Engineer: The target is the DUF930 domain-containing protein from Nitratireductor indicus, and the starting binder is a 63-residue minibinder.
Target sequence: MLRNIAAAIFGAMLLSTPAQAFNTGMKASLMKLDPVTRLEQRCDVAVMETIRHDQNRFNPDRVVAYTFEEPNVDGDEISSHGAAFRSKGHWYRLAFSCKTAPDHIEVLALEYKVGDEIPRDDWKRLNLWK
Starting binder: MSKEDEMNIFLNPLERAKKQGDPDRAVEVLQHFGIPLPDRDGDDGSPSSEYVMVALIAIMELL

The two are predicted to dock like this:
């Protein structure tokens, strides 16, 4: 029953307006978020894009800043030593530091380090998924 | 902008709300993106766990 209700909700979202809202530009989507969440998501995307560009072996499709610990946020800067990213069905440890302009859109500085693959046996405990 | 970028922007705030046990935050994110939801009302006037669960499951099932 719950799965059938969930499928109906997804269908309605896809057939009505959500797909169009989903396809707005990145700035428009980010501006829908509160400033702290905007900073986190802007920087998550920036890290994902930079890894995708820098390292051919990866094709990241998700970054999670809080997998092992809450990120440190200070004004327009966010850093995490306990992040993770997903690439090709696998999760990897990630550390990053990111600073934006006050709008939390323009990235001014970004550093990251890719760590070890996170074993599949740890995913459920870490709220990671396939 | 890639599809993966948009999914991260949209889904991570929801996953964070789920991890934090904050169903009102999950609903706020969905409403900001214009996603229709079942009625919020639980029997006691708080958001039902079905409401929050369905919203989160529906988004994860699309992927």
Where do they meet?

Analyst: The target offers two helical stretches, from Gly25 to Lys32 and from Thr37 to Arg52, beside a strand at Asp61 to Val64 and loops holding Tyr66, Glu70, Asn127 and Trp129. The binder's first helix makes most of the contacts, and Arg25 and Phe33 on its second helix add more. Structures and binding effects alike are computed: plausible, but not measured.

Engineer: Start with D5V. What does Asp5 do on the binder's first helix?

Analyst: It forms a salt bridge with target Arg52 and touches Val45 and Glu49, though its negative charge sits close to Glu49's. With the change, predicted binding is improved, so Val5 joins the baseline. Val5 rests against Met26 and Val45. The gain may come from removing the like charge near Glu49, which would have to outweigh the lost salt bridge.

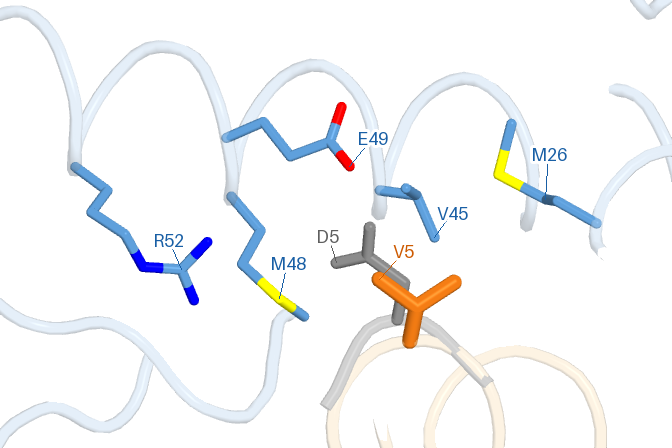
Close-up of D5V, with the old side chain in gray, the new one in orange and target residues in blue, including Met26, Val45, Glu49 and Arg52. Throughout, dashed lines are the polar contacts of just the one model drawn; only those that persist from model to model count as bonds in the text.

Engineer: Now V5Y, at the same position. Does a larger aromatic side chain do more than valine against Met26 and Val45?

Analyst: Predicted binding is essentially unchanged, and the baseline keeps Val5. Tyr5 does reach further, touching Phe22, Met48 and Glu49 as well as Met26 and Val45. Binder Lys19, however, loses its hydrogen bond to the backbone of Thr67. The contacts don't show why the wider reach brings no net gain.

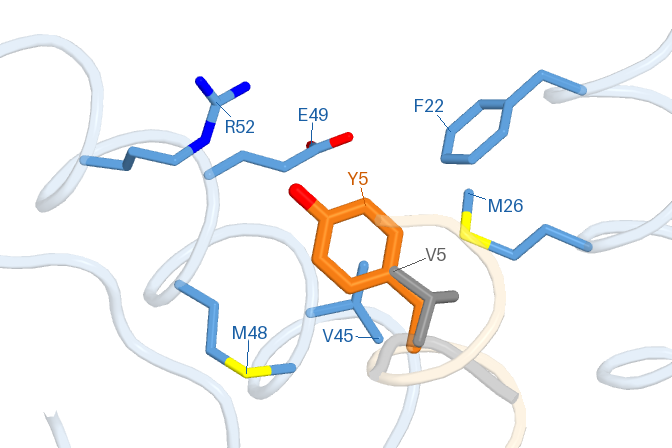
Close-up of V5Y, with target residues including Phe22, Met26, Val45, Met48 and Glu49.

Engineer: Next is a triple variant, M1L/R16Y/R25A. What do the old residues hold?

Analyst: Met1 touches target Met26. Arg16 makes salt bridges with Glu40 and Glu70 and lies against Tyr66, while Arg25 pairs with Asp34 and hydrogen-bonds to Thr37. The predicted effect is strongly negative, and the baseline stands. The model gives no trustworthy placement, so there are no new contacts to read. Losing two positive charges that face acidic target residues is a likely contributor, but the three changes can't be separated.

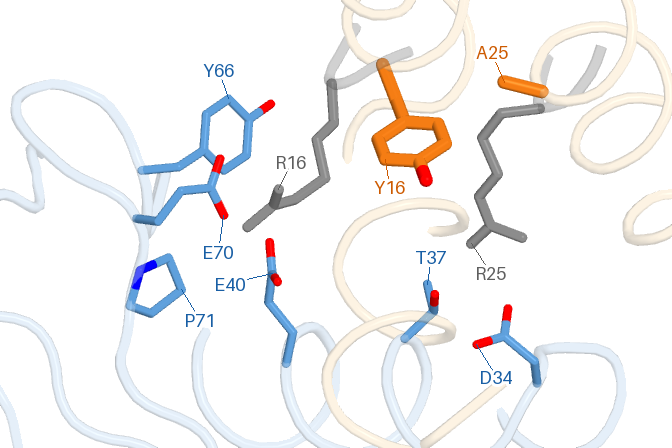
Close-up of R16Y and R25A, the variant laid onto the earlier design's pose, with target residues including Asp34, Glu40, Tyr66 and Glu70.

Engineer: Back to position 5 with V5I. Val5 touches Met26 and Val45, and isoleucine is only slightly bigger. Is that a safe swap?

Analyst: The model says otherwise: predicted binding is sharply reduced, and the binder no longer settles into a reliable pose. Val5 stays. Isoleucine is as greasy as valine, so polarity can't account for this, and the contacts offer no explanation.

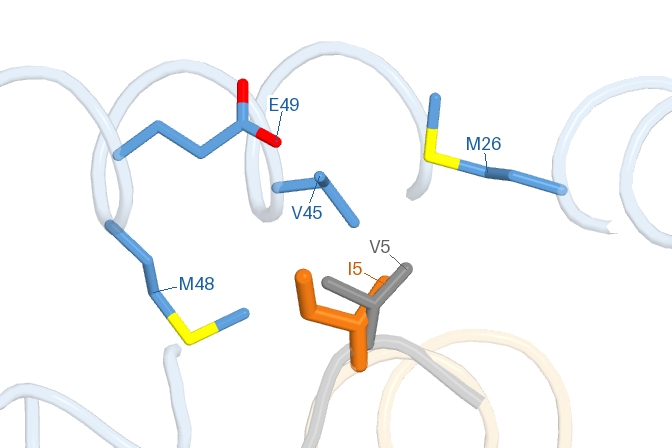
Close-up of V5I, with target residues Met26, Val45, Met48 and Glu49.

Engineer: What about N8E/N12S/E15A, three changes along the first helix?

Analyst: Asn8 hydrogen-bonds to target Gln41 and to the backbone of Val63, and touches Met48 and Arg62. Asn12 bonds to Arg62 and to the backbones of Val63 and Tyr66. Glu15 bonds to Tyr66 and touches Trp129. Together, the changes leave predicted binding sharply reduced, and none is kept. Glu8 now sits near Asp44, Ser12 loses the bonds to Arg62 and Val63, and Ala15 keeps only Trp129. Repulsion between Glu8 and Asp44 probably hurts, though its share is unknown.

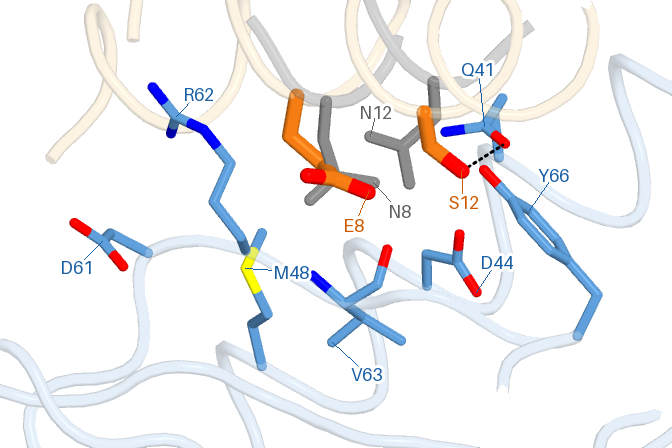
Close-up of N8E and N12S, with target residues including Gln41, Asp44, Arg62, Val63 and Tyr66.

Engineer: K19M is a single change near the end of that helix. What does Lys19 contribute?

Analyst: Its side chain hydrogen-bonds to the backbones of Tyr66 and Thr67 and lies along Tyr66 and Asn127. The predicted effect is strongly negative; the pose becomes unreliable and the baseline keeps Lys19. Methionine is similar in length but has no charge and can't replace those hydrogen bonds, which probably explains the loss.

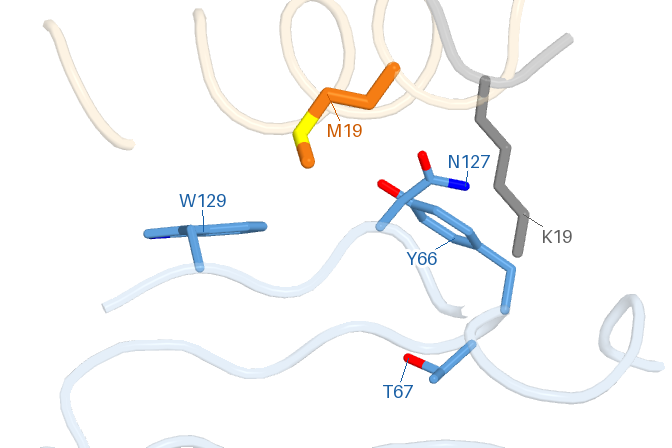
Close-up of K19M, the variant laid onto the earlier design's pose, with target residues Tyr66, Thr67, Asn127 and Trp129.

Engineer: R25K keeps the positive charge on the second helix. Is charge enough there?

Analyst: Arg25 has a salt bridge with target Asp34 and a hydrogen bond to Thr37. With lysine, predicted binding is reduced, so arginine remains. Lys25 makes no lasting contact with the target, and Lys19 also loses its touch on Asn127 and its bond to Thr67. Charge alone seems insufficient; arginine's larger polar group may be what holds both partners.

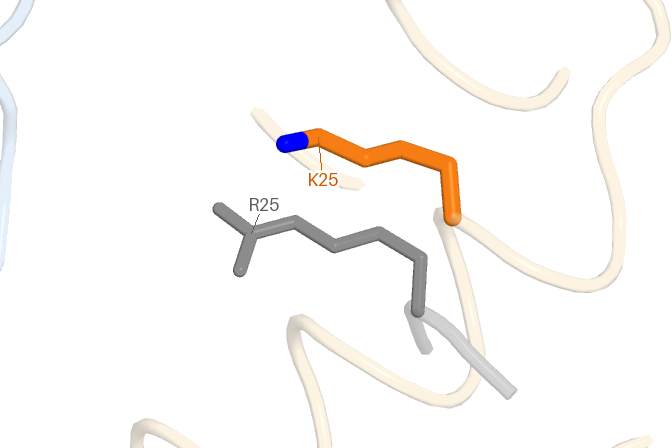
Close-up of R25K, the old binder laid onto the new pose, with no target residue close enough to be drawn.

Engineer: Consider E4A/I9A/L11V, which trims three side chains on the first helix.

Analyst: Glu4 touches target Asp61, Ile9 sits against Ser29, Leu30 and Val45, and Leu11 touches Arg62. Predicted binding is sharply reduced, no dependable pose emerges, and the baseline is untouched. Shrinking Ile9 probably gives up greasy contact with Leu30 and Val45, but this variant can't assign the loss to any one change.

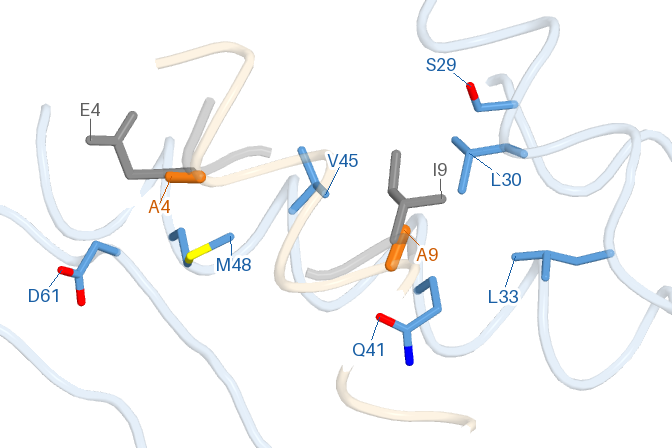
Close-up of I9A and E4A, with target residues including Ser29, Leu30, Val45 and Asp61.

Engineer: Tyrosine returns at position 5 in M1P/V5Y/A58H. What is being replaced?

Analyst: Met1 touches target Met26, Val5 touches Met26 and Val45, and Ala58, on the third helix, has no steady contact. This time predicted binding is improved, and all three changes enter the baseline. Pro1 moves to Arg52, Tyr5 adds Met48 and Glu49, and His58 still makes no steady contact. Nearby, binder Glu6 gains hydrogen bonds to Ser29 and to the backbone of Met26. Those bonds may help, but V5Y alone was neutral, so the credit belongs to the set.

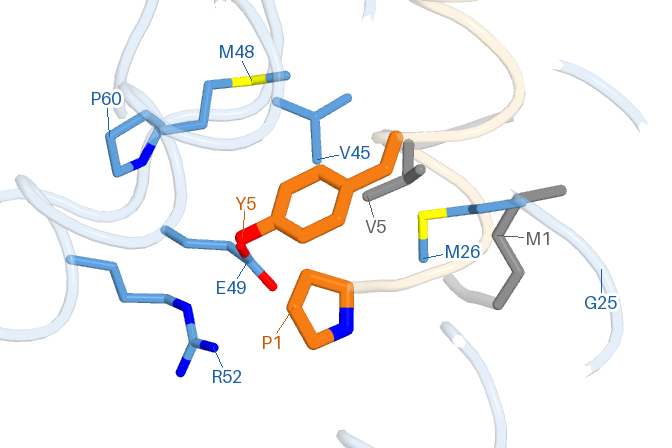
Close-up of V5Y and M1P, with target residues including Met26, Val45, Met48, Glu49 and Arg52.

Engineer: From that new baseline, try E4V/K18R/K19M.

Analyst: Glu4 touches Asp61, Lys18 touches nothing steadily, and Lys19 bonds to the backbones of Tyr66 and Thr67. The predicted effect is negative, and the three old residues stay. Val4 still meets Asp61 and Arg18 remains idle, while Met19 touches Tyr66 and Asn127 without hydrogen bonds. Losing lysine's polar contacts is the likeliest cause, in line with K19M alone.

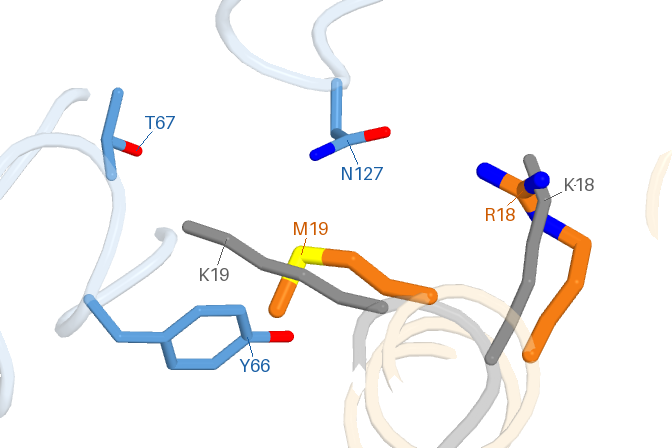
Close-up of K19M and K18R, with target residues Tyr66, Thr67 and Asn127.

Engineer: Would a still larger ring help at position 5? The variant is Y5W/R16K/E61M.

Analyst: Tyr5 touches Met26, Val45, Met48 and Glu49; Arg16 holds Glu40 and Glu70; Glu61 has no steady contact. Predicted binding is sharply reduced, so the baseline doesn't move. Trp5 shifts to Gly25, Met26 and Val45, and Glu6 loses both of its hydrogen bonds. Lys16 keeps both salt bridges, and Met61 is idle. Tryptophan's bulk may disturb the neighboring contacts, though the changes came together.

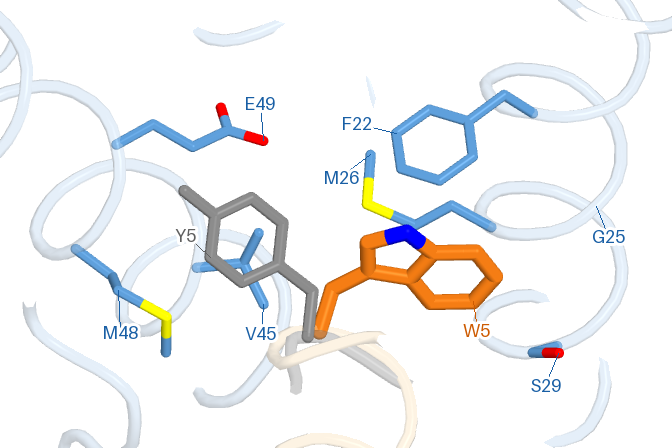
Close-up of Y5W, with target residues including Gly25, Met26, Val45, Met48 and Glu49.

Engineer: H32D/A55E/L63N mostly alters residues away from the main contacts. Is there anything to gain?

Analyst: His32 only grazes target Lys32, and neither Ala55 nor Leu63 makes a steady contact. Predicted binding is improved, and all three changes are carried forward. Asp32 still only grazes Lys32 and Glu55 stays clear, but Asn63 now hydrogen-bonds through its own backbone to Arg62, Arg86 and Trp129. Tyr5 also gains a bond to Arg52. The new contacts at the chain's end may contribute, but the asparagine side chain can't be credited with them.

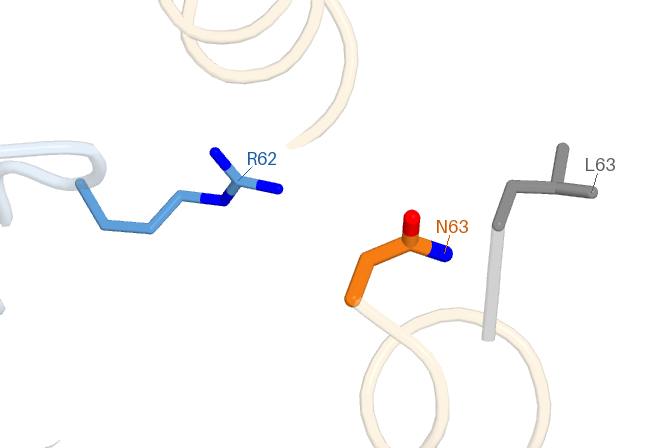
Close-up of L63N, the old binder laid onto the new pose, with target residue Arg62.

Engineer: Next, E6R/K18R/M53I, reversing the charge at position 6.

Analyst: Glu6 hydrogen-bonds to Ser29 and to the backbone of Met26; Lys18 and Met53 have no steady contact. Predicted binding is reduced, and Glu6 is retained with the others. Arg6 merely brushes Met26, Arg18 gains a bond to Asn127, and Ile53 remains idle. The loss of Glu6's hydrogen bonds probably outweighs Arg18's new one.

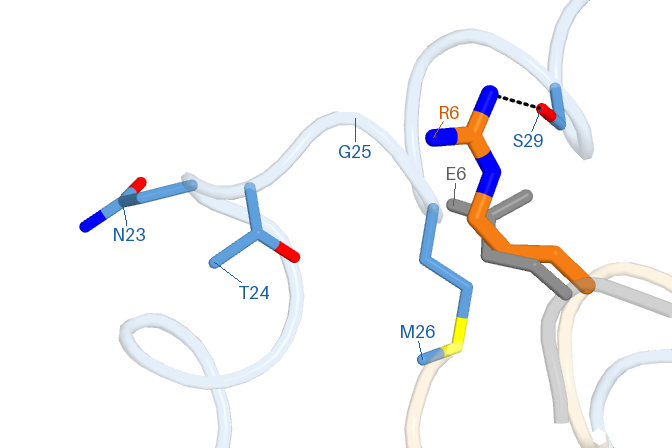
Close-up of E6R, with target residues including Gly25, Met26 and Ser29.

Engineer: S2L/Y5F/N8S removes polar groups at three positions. Which contacts are at stake?

Analyst: Ser2 grazes Asn23 and Met26. Tyr5 bonds to Arg52 and touches Met26, Val45, Met48 and Glu49, while Asn8 bonds to Gln41 and to the backbone of Val63. The predicted effect is strongly negative, leaving the baseline as it was. Leu2 makes only light contacts, Phe5 turns toward Ser29 and Leu30, and Ser8 hardly meets Gln41 or Arg62. Lost polar contacts at positions 5 and 8 likely matter, in unknown proportion.

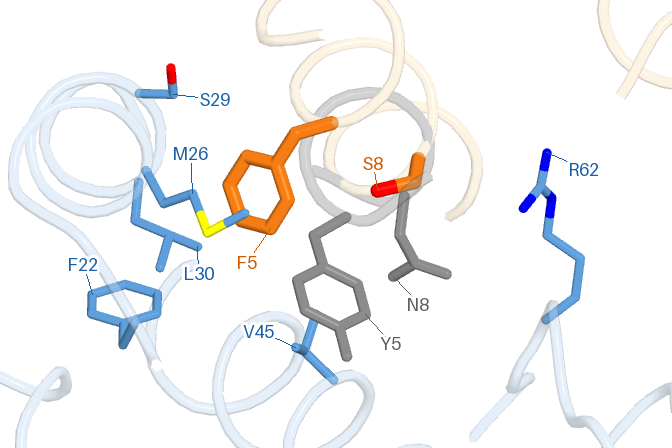
Close-up of Y5F and N8S, the old binder laid onto the new pose, with target residues including Met26, Ser29, Leu30, Val45 and Arg62.

Engineer: And P1Y/E6D/F33V?

Analyst: Pro1 touches Arg52, Glu6 bonds to Ser29 and to Met26's backbone, and Phe33 covers Ser29, Lys32 and Leu33. Predicted binding is sharply reduced, and nothing is adopted. Tyr1 leaves Arg52 and only skims Phe22, Asp6 keeps just the Ser29 bond, and Val33 touches only Lys32. Valine's smaller size fits the shrunken contact at position 33, but the blame is shared.

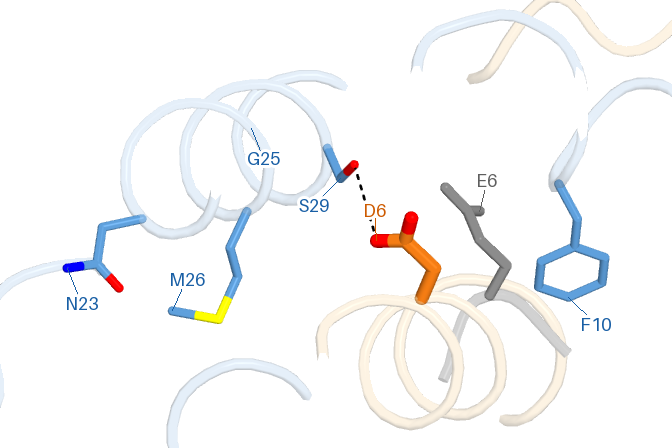
Close-up of E6D, with target residues including Asn23, Gly25, Met26 and Ser29.

Engineer: P1L/E6D/K19E repeats the aspartate and reverses the charge at position 19.

Analyst: Pro1 touches Arg52, Glu6 holds Met26 and Ser29, and Lys19 bonds to the backbone of Tyr66 while touching Asn127. Predicted binding is reduced, so the baseline stays put. Leu1 still meets Arg52, but Asp6 only skims its old partners. Glu19 bonds to Asn127 yet loses the bond to Tyr66's backbone. Aspartate's shorter side chain may be part of the problem.

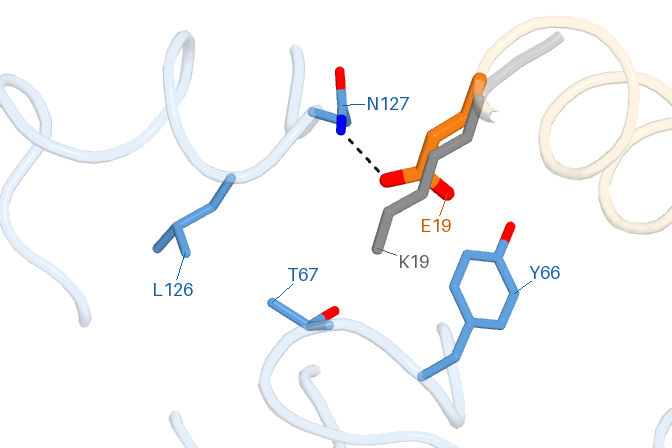
Close-up of K19E, with target residues including Tyr66, Thr67 and Asn127.

Engineer: Which design comes out on top overall?

Analyst: The one carrying M1P/D5Y/H32D/A55E/A58H/L63N relative to the start. Its predicted binding is far better than the starting design's, and its modelled interface is confident.
Best design: PSKEYEMNIFLNPLERAKKQGDPDRAVEVLQDFGIPLPDRDGDDGSPSSEYVMVELIHIMELN

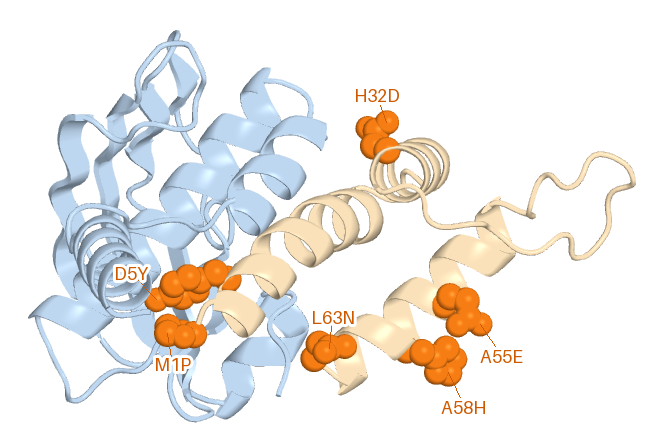
The whole final complex, with the target in pale blue, the binder in pale orange and the side chains that differ from the start as orange spheres.

Engineer: What, then, does this target want from a binder?

Analyst: The predictions favor a first helix that mixes greasy and polar contacts. Position 5 favors an uncharged side chain: valine beats aspartate, and tyrosine matches valine alone and sits in the best design. Isoleucine fails there without a clear reason, and tryptophan and phenylalanine appear only in losing combinations. Position 19 favors lysine, which bonds to the backbone of Tyr66; methionine fails alone and in company, and glutamate loses in a combination.

On the second helix, position 25 favors arginine facing Asp34 and Thr37, since even lysine is predicted to be worse. The evidence is softer elsewhere, because the changes came in groups. It leans toward glutamate at 6, asparagine at 8 and 12, a greasy isoleucine at 9, arginine at 16 near Glu40 and Glu70, and phenylalanine at 33. Avoid placing negative charge near Asp44 or Glu49, and don't assume that a similar side chain will be tolerated.